The target is a YlxR family protein from Aeromicrobium: MAQPLRQTGRLGEVVRTCIGCRQRSDKADLVRVVAVQGSTATVVTPDPHGTLPGRGAHLHPTVRCLDLATRRKAFGRALRVEGPLDLDAVAGAVTDREPQHDHEERNSAP

The starting binder is a nanobody, numbered sequentially along its chain: QWQLVESGGGLVQAGGSLRLSCTASGFTISILNSGWYRQTAGNEREWVAAISRKGSTKYADSVKGRFTISRDNAKNTVYLQMNSLKPEDTAVYYCAAGFRSPRIRSGNARYWGQGTPVTVSS

This is the structural model for those sequences.
Amino acid sequence: MAQPLRQTGRLGEVVRTCIGCRQRSDKADLVRVVAVQGSTATVVTPDPHGTLPGRGAHLHPTVRCLDLATRRKAFGRALRVEGPLDLDAVAGAVTDREPQHDHEERNSAP
Amino acid sequence: QWQLVESGGGLVQAGGSLRLSCTASGFTISILNSGWYRQTAGNEREWVAAISRKGSTKYADSVKGRFTISRDNAKNTVYLQMNSLKPEDTAVYYCAAGFRSPRIRSGNARYWGQGTPVTVSS
Repeated sequence: MAQPLRQTGRLGEVVRTCIGCRQRSDKADLVRVVAVQGSTATVVTPDPHGTLPGRGAHLHPTVRCLDLATRRKAFGRALRVEGPLDLDAVAGAVTDREPQHDHEERNSAP
Repeated sequence: QWQLVESGGGLVQAGGSLRLSCTASGFTISILNSGWYRQTAGNEREWVAAISRKGSTKYADSVKGRFTISRDNAKNTVYLQMNSLKPEDTAVYYCAAGFRSPRIRSGNARYWGQGTPVTVSS
């Protein structure tokens, strides 16, 4: 019979695999995305509240993991969709959630 | 591990042209919105031009018709072609990436190059 408290990382937290780097992380550290049909493309849509229906995929909100997922075509594969993808919304979510560079920018950027 | 490197700046006479390049390493430039900013001594950085992930372009009013931003994905490079240069275009030009469209003018890009100086003499 089944064992586990499936895929929990710490104190009851759910873990998921990032489709970019393929590492397991607490779900709270990842952005869930779902496929939403648009007029000319499937929109890879962030689902921060976990309320959107359909198959989801999870991604660290970092440029590294976005780049890995994009180059490896992981979004289409993980979401089981074909055809062109619109990644603008997930790229925006990554930009918003990656550690703030505003302080570093003022200190390190010219 | 990531880097944006600008090149192509220098001294040019008014009316002349320069092409600036920004080459990304460590990530694919087209996954982010990118663009160019410039800064003169003692002033805030000013937005100049942007190119979106999809290739749409936008320009500050002061450079419209004179500057063209473009991207070569095979070379992982964003360009700024600057024509009809004026002394007021003198600045250090910075490549930037990772900004949202509504915040273009605020200069809150995630990633920055170190800058390439441009001097336009009369």

All structures here are computed rather than measured, as is each verdict on whether a mutation strengthens, weakens or maintains binding.

What does R53Y, in the binder's CDR2 loop, do to the starting design? The variant is predicted to bind far more weakly. Arg53 lies against the target's Leu87 and forms a salt bridge with Asp88, whereas the tyrosine variant cannot be placed reliably on the target. A neutral, rigid ring is probably a poor substitute for a flexible, positive side chain beside an aspartate. The starting design remains the current lead.

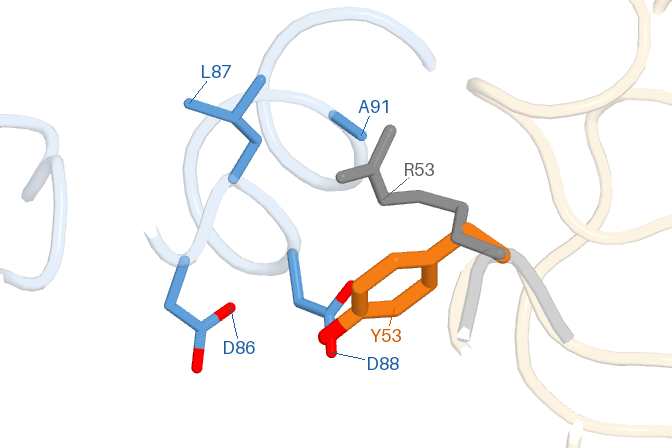
R53Y is overlaid on the earlier pose, with the old side chain gray, the new one orange, and target residues Asp86, Leu87, Asp88 and Ala91 blue. The close-ups each come from a single predicted structure, whose polar contacts are dashed; the text counts only contacts that most of the models share.

How does the binder fare with N33P in CDR1? It comes out far ahead in the prediction and becomes the current lead. Neither Asn33 nor Pro33 keeps steady contact with the target, although the binder's Tyr111 gains packing against the target's Glu98. Proline restricts the backbone and may hold CDR1 in a favorable shape, but the contacts alone do not explain so large an effect.

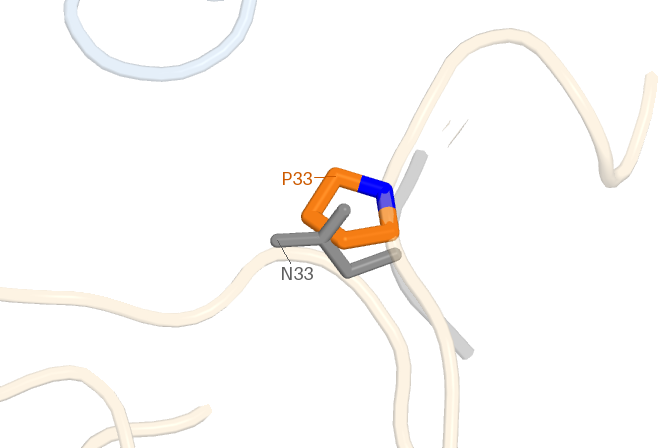
N33P is shown in close-up, with no target residue near enough to draw.

Does S52T, in CDR2, alter binding? Predicted affinity is about the same. Threonine keeps serine's hydroxyl and adds a methyl group, and neither residue engages the target consistently, which may be why the difference matters little. The current lead keeps Ser52.

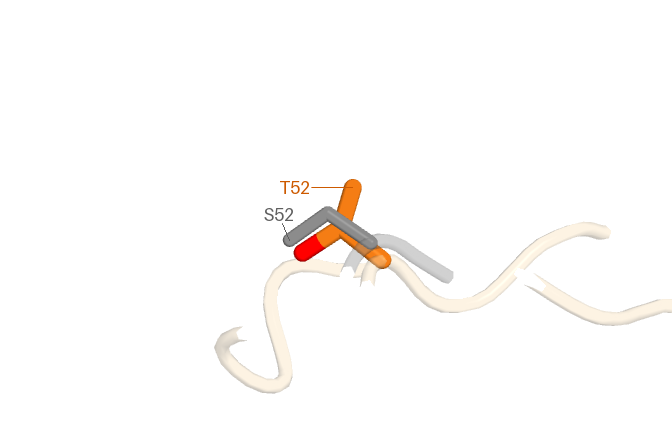
The S52T site appears without target residues, as none lies close enough.

What follows from I31W in CDR1? The result is a large predicted loss, so Ile31 stays. In the current lead, this isoleucine nestles against Val63, Leu66, Asp67 and Thr70 on a target helix. With tryptophan, no dependable model of the complex emerges. Both side chains are hydrophobic, so the likely difficulty is shape: a broad indole ring may not fit where the compact isoleucine does.

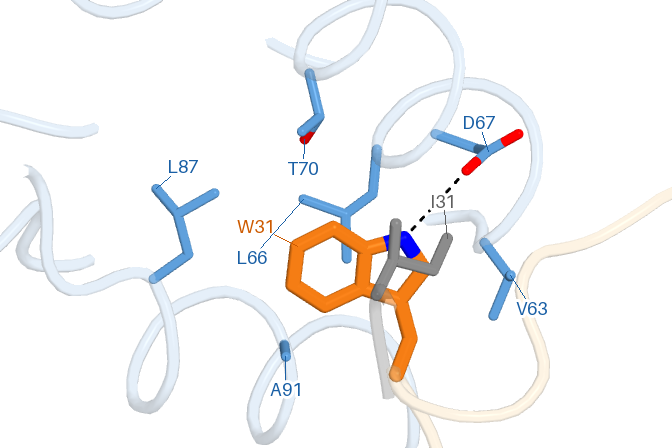
I31W is shown with target residues Val63, Leu66, Asp67, Thr70, Leu87 and Ala91.

Where does R110L, in CDR3, rank against the current lead? This variant is predicted to bind more tightly, and the mutation is carried forward alongside N33P. Arg110 rests against the target's Thr95 and Glu98 and donates a hydrogen bond to the Glu98 backbone. Leu110 keeps the packing without that bond, while the binder's Tyr111 loses both its hydrogen bond and its packing with Glu98. Lost contacts do not readily explain a gain, but leucine may cover this surface without the cost of stripping water from a charged group.

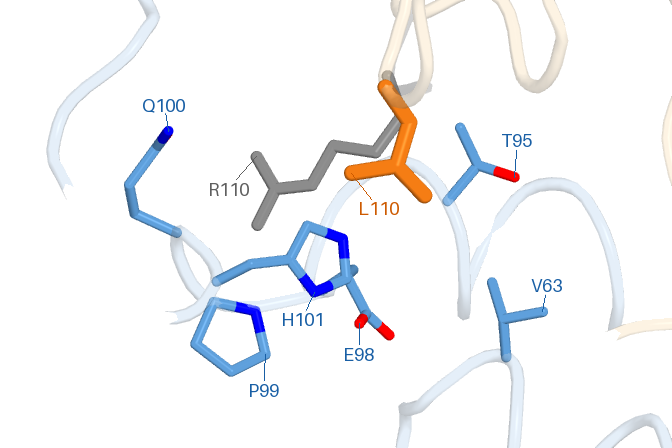
R110L is seen among target residues Val63, Thr95, Glu98, Pro99, Gln100 and His101.

What is the effect of K58I in CDR2? The prediction is essentially unchanged, and Lys58 is retained. Exchanging a charged side chain for a hydrophobic one is a substantial chemical step, but neither makes lasting contact with the target. The position seems to lie outside the binding surface.

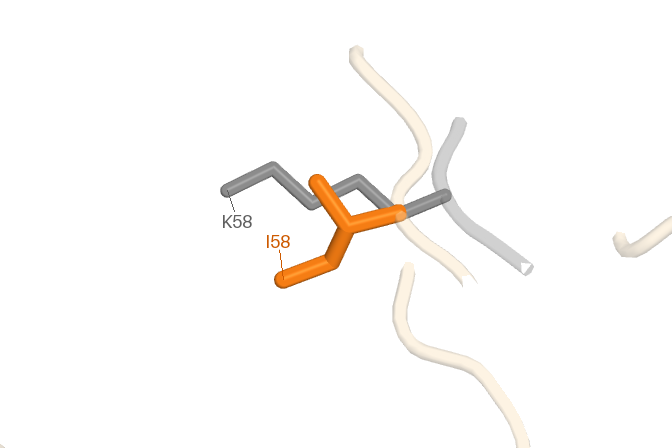
The view of K58I has no target residue within drawing range.

How does R100A in CDR3 compare? It is expected to reduce affinity. In the current lead, Arg100 hydrogen-bonds to the target backbone at Thr95 and Glu98, whereas Ala100 only grazes Thr95 and Asp96. A methyl group has neither the reach nor the donor groups to bond with backbone carbonyls, which plausibly accounts for the loss. Arg100 stays.

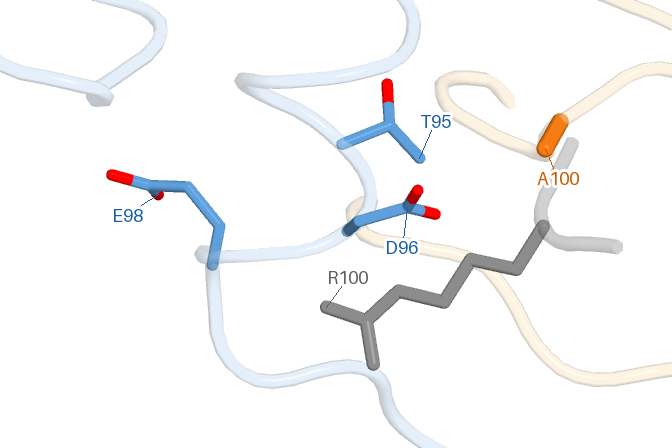
R100A is drawn beside target residues Thr95, Asp96 and Glu98.

What happens when CDR1 carries L32Q? Predicted affinity is much lower, and the mutation is set aside. Leu32 makes hydrophobic contact with the target's Val63, while the placement of the glutamine variant is uncertain. Glutamine is roughly similar in size, but its amide needs water or hydrogen-bond partners, and a valine side chain offers no such partner. That mismatch is the probable cause.

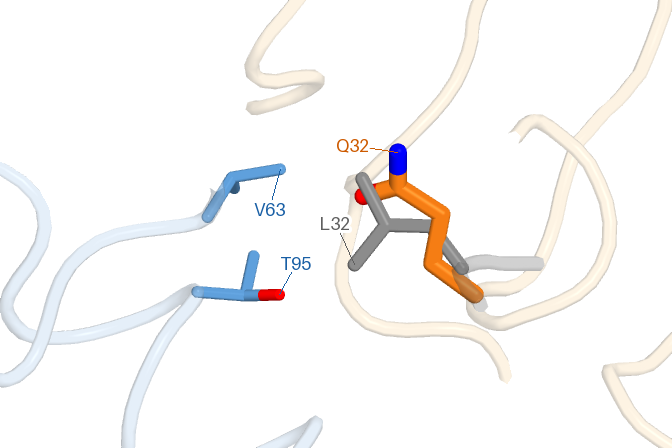
L32Q is superimposed on the earlier pose, near target residues Val63 and Thr95.

And what of G98N, in the binder's CDR3? It comes out far behind in the prediction, so the glycine is kept. The binder's Gly98 only brushes the target's Thr95, and the asparagine variant has no well-defined binding arrangement. So faint a contact explains little. There may be no room for a side chain here, or the loop may need a backbone conformation that glycine adopts more easily.

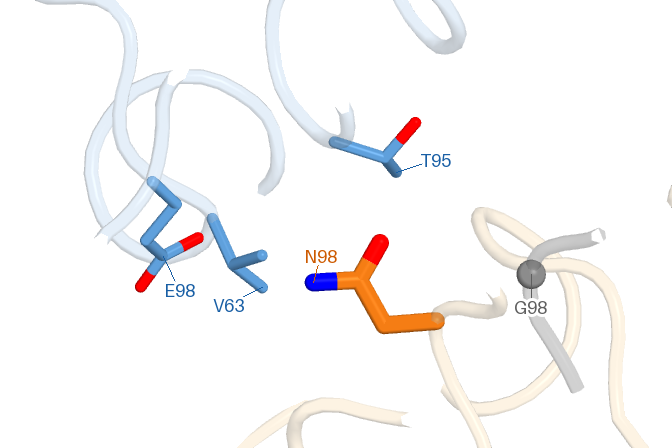
G98N is shown with the target's Val63, Thr95 and Glu98.

How does the interface respond to L32I in CDR1? There is a predicted gain, and this variant, which also carries Pro33 and Leu110, becomes the current lead. Ile32 sits against the target's Val63 just as Leu32 does, so no new partner accounts for the difference. Isoleucine preserves the hydrophobic character that glutamine lacks, and its branch closer to the backbone may give a snugger fit or a steadier loop.

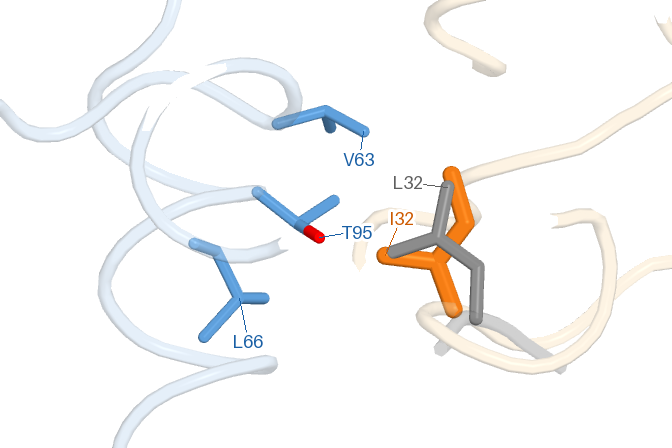
L32I appears next to target residues Val63, Leu66 and Thr95.

What does T28V, also in CDR1, mean for binding? It is expected to reduce affinity sharply. Thr28 hydrogen-bonds to the target's Asp67 through both its side chain and its backbone, whereas Val28 merely leans against that residue. The binder's Trp2 also loses contact with the target's Arg106. Valine has nearly the shape of threonine, with a methyl in place of the hydroxyl, so the result points to hydrogen bonding as the important feature. Thr28 is retained.

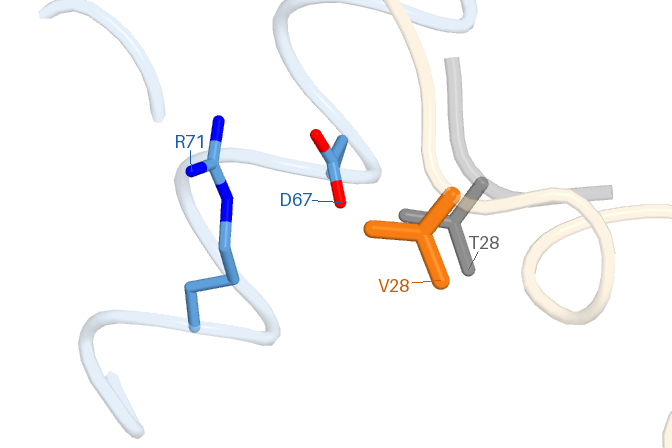
T28V is pictured with target residues Asp67 and Arg71.

What comes of L110R, which returns arginine to this CDR3 position now that Ile32 is present? The variant is predicted to bind more weakly, and Leu110 stays. Leucine lies against the target's Thr95, Glu98 and His101. Arginine instead touches Glu98 and Gln100, hydrogen-bonds to the backbone of Glu98 and Pro99, and forms a salt bridge with Glu98. Meanwhile, the binder's Arg100 loses its bond to the Glu98 backbone. The arginines may compete for this stretch of the target, and the new polar contacts apparently do not repay what is given up.

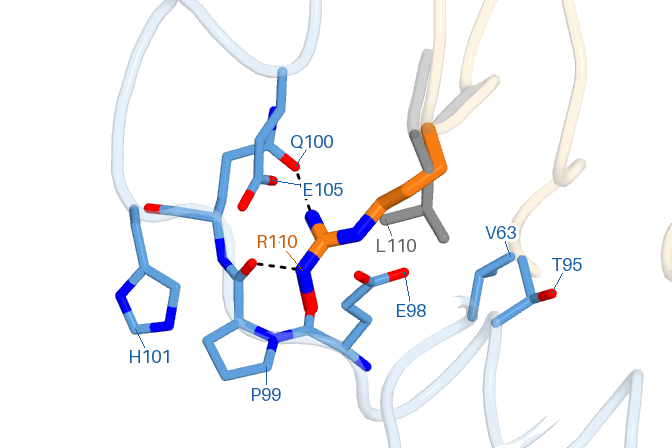
L110R is displayed with target residues including Thr95, Glu98, Pro99, Gln100 and His101.

How does I32H in CDR1 affect the current lead? It brings a large predicted loss and is not adopted. Ile32 meets the target's Val63, but the histidine variant cannot be positioned with confidence. Histidine's flat, polar ring probably suits that surface poorly. Taken with the glutamine result, this suggests that position 32 needs an aliphatic side chain.

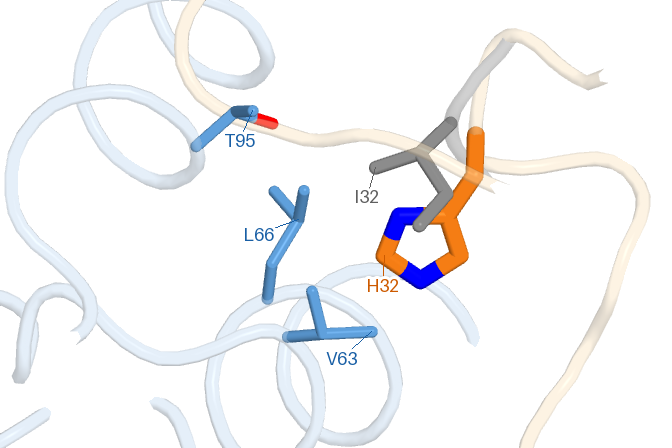
I32H is laid over the earlier pose, with target residues Val63, Leu66 and Thr95.

Where does R53S in CDR2 leave the binder? Its predicted affinity is far lower, so Arg53 remains. Ser53 hydrogen-bonds to the target's Asp88, and the backbone of the binder's Lys54 gains a bond to the same residue. However, arginine's salt bridge with Asp88 and its packing against Leu87 are gone. Since both tyrosine and serine fare badly, the position seems to call for positive charge on a long, flexible side chain.

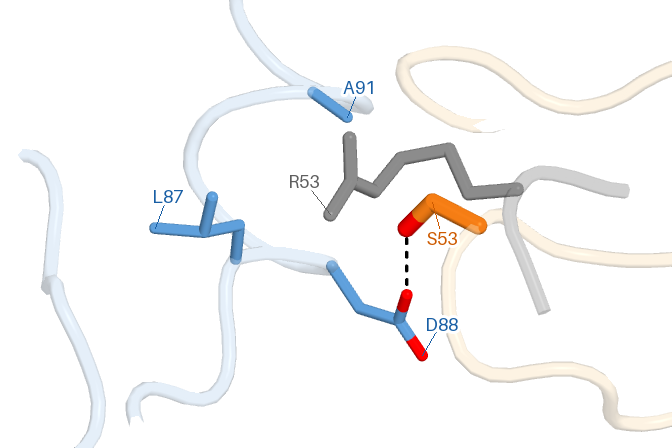
R53S is shown near target residues Leu87, Asp88 and Ala91.

What is the outcome of L110A in CDR3? The variant falls far behind in the prediction, and leucine is kept. Of Leu110's target partners, Thr95, Glu98 and His101, alanine retains only Glu98, and the whole binder shifts. Its Trp2 and Tyr111 part from the target's His101, and Trp2 also leaves Arg106. In the new pose, the binder's Gln39 hydrogen-bonds to the target's His103, while its Arg45 touches His103 and forms a salt bridge with Asp102. These additions do not appear to compensate, suggesting that leucine's bulk helps seat the binder.

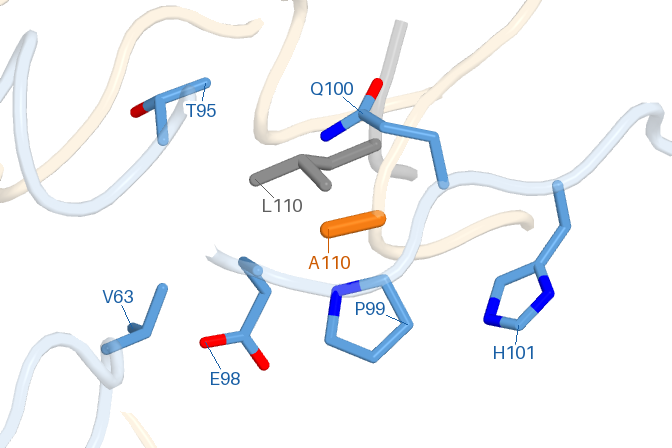
L110A is drawn among target residues Val63, Thr95, Glu98, Pro99, Gln100 and His101.

How does a variant with I31Q in CDR1 perform? It is predicted to bind much more weakly, leaving the current lead in place. Ile31 fits against the target's Leu66, Asp67 and Thr70, whereas glutamine yields no trustworthy arrangement of the complex. With a polar replacement and a bulky aromatic one both disfavored, this patch of helix appears to select for compact size as well as nonpolar character.

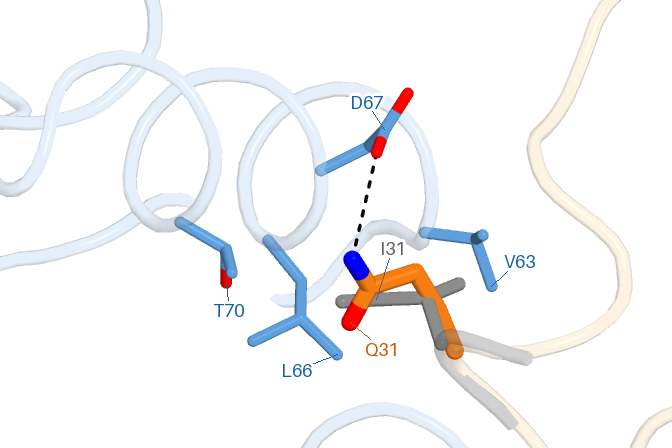
I31Q is seen beside target residues Val63, Leu66, Asp67 and Thr70.

The best design overall combines L32I, N33P and R110L. It comes out far ahead of the starting design in the prediction, and its interface is modelled with confidence.

Its sequence is: QWQLVESGGGLVQAGGSLRLSCTASGFTISIIPSGWYRQTAGNEREWVAAISRKGSTKYADSVKGRFTISRDNAKNTVYLQMNSLKPEDTAVYYCAAGFRSPRIRSGNALYWGQGTPVTVSS

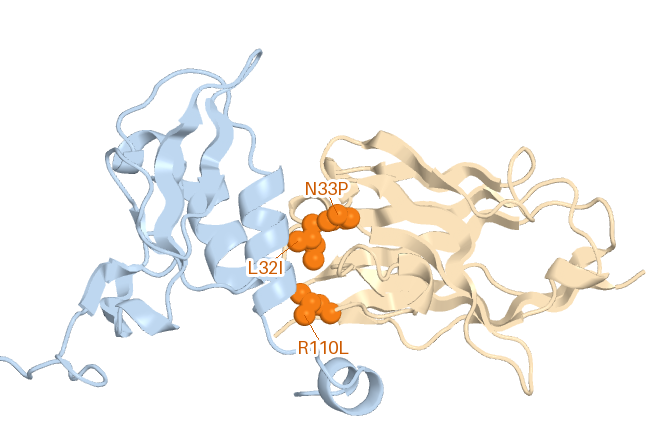
The whole final complex shows the target in pale blue and the binder in pale orange, with orange spheres for side chains that differ from the start.

Against this target, the predictions favor a CDR1 that matches the helical surface from Val63 to Thr70. That means threonine at binder position 28 to hydrogen-bond with Asp67, compact aliphatic side chains at 31 and 32, preferably isoleucine, and proline at 33, perhaps for loop shape. The binder's Phe27 and Tyr111 also meet Val63, though neither is varied here.

In CDR2, they favor positive charge facing the target's Asp86 and Asp88, supplied by Arg53 and the untested Lys54. In CDR3, they favor glycine at 98, arginine at 100 to reach the target backbone, and leucine at 110 to cover the target's Thr95, Glu98 and His101. Binder positions 52 and 58 tolerate the mutations tried, without predicted benefit.

The changes to avoid, by these predictions, are a bulky ring at 31, polar side chains at 31 or 32, loss of the hydroxyl at 28, removal of arginine at 53 or 100, asparagine at 98, and alanine or arginine at 110, where a well-sized hydrophobic side chain appears to matter more than added polar contacts.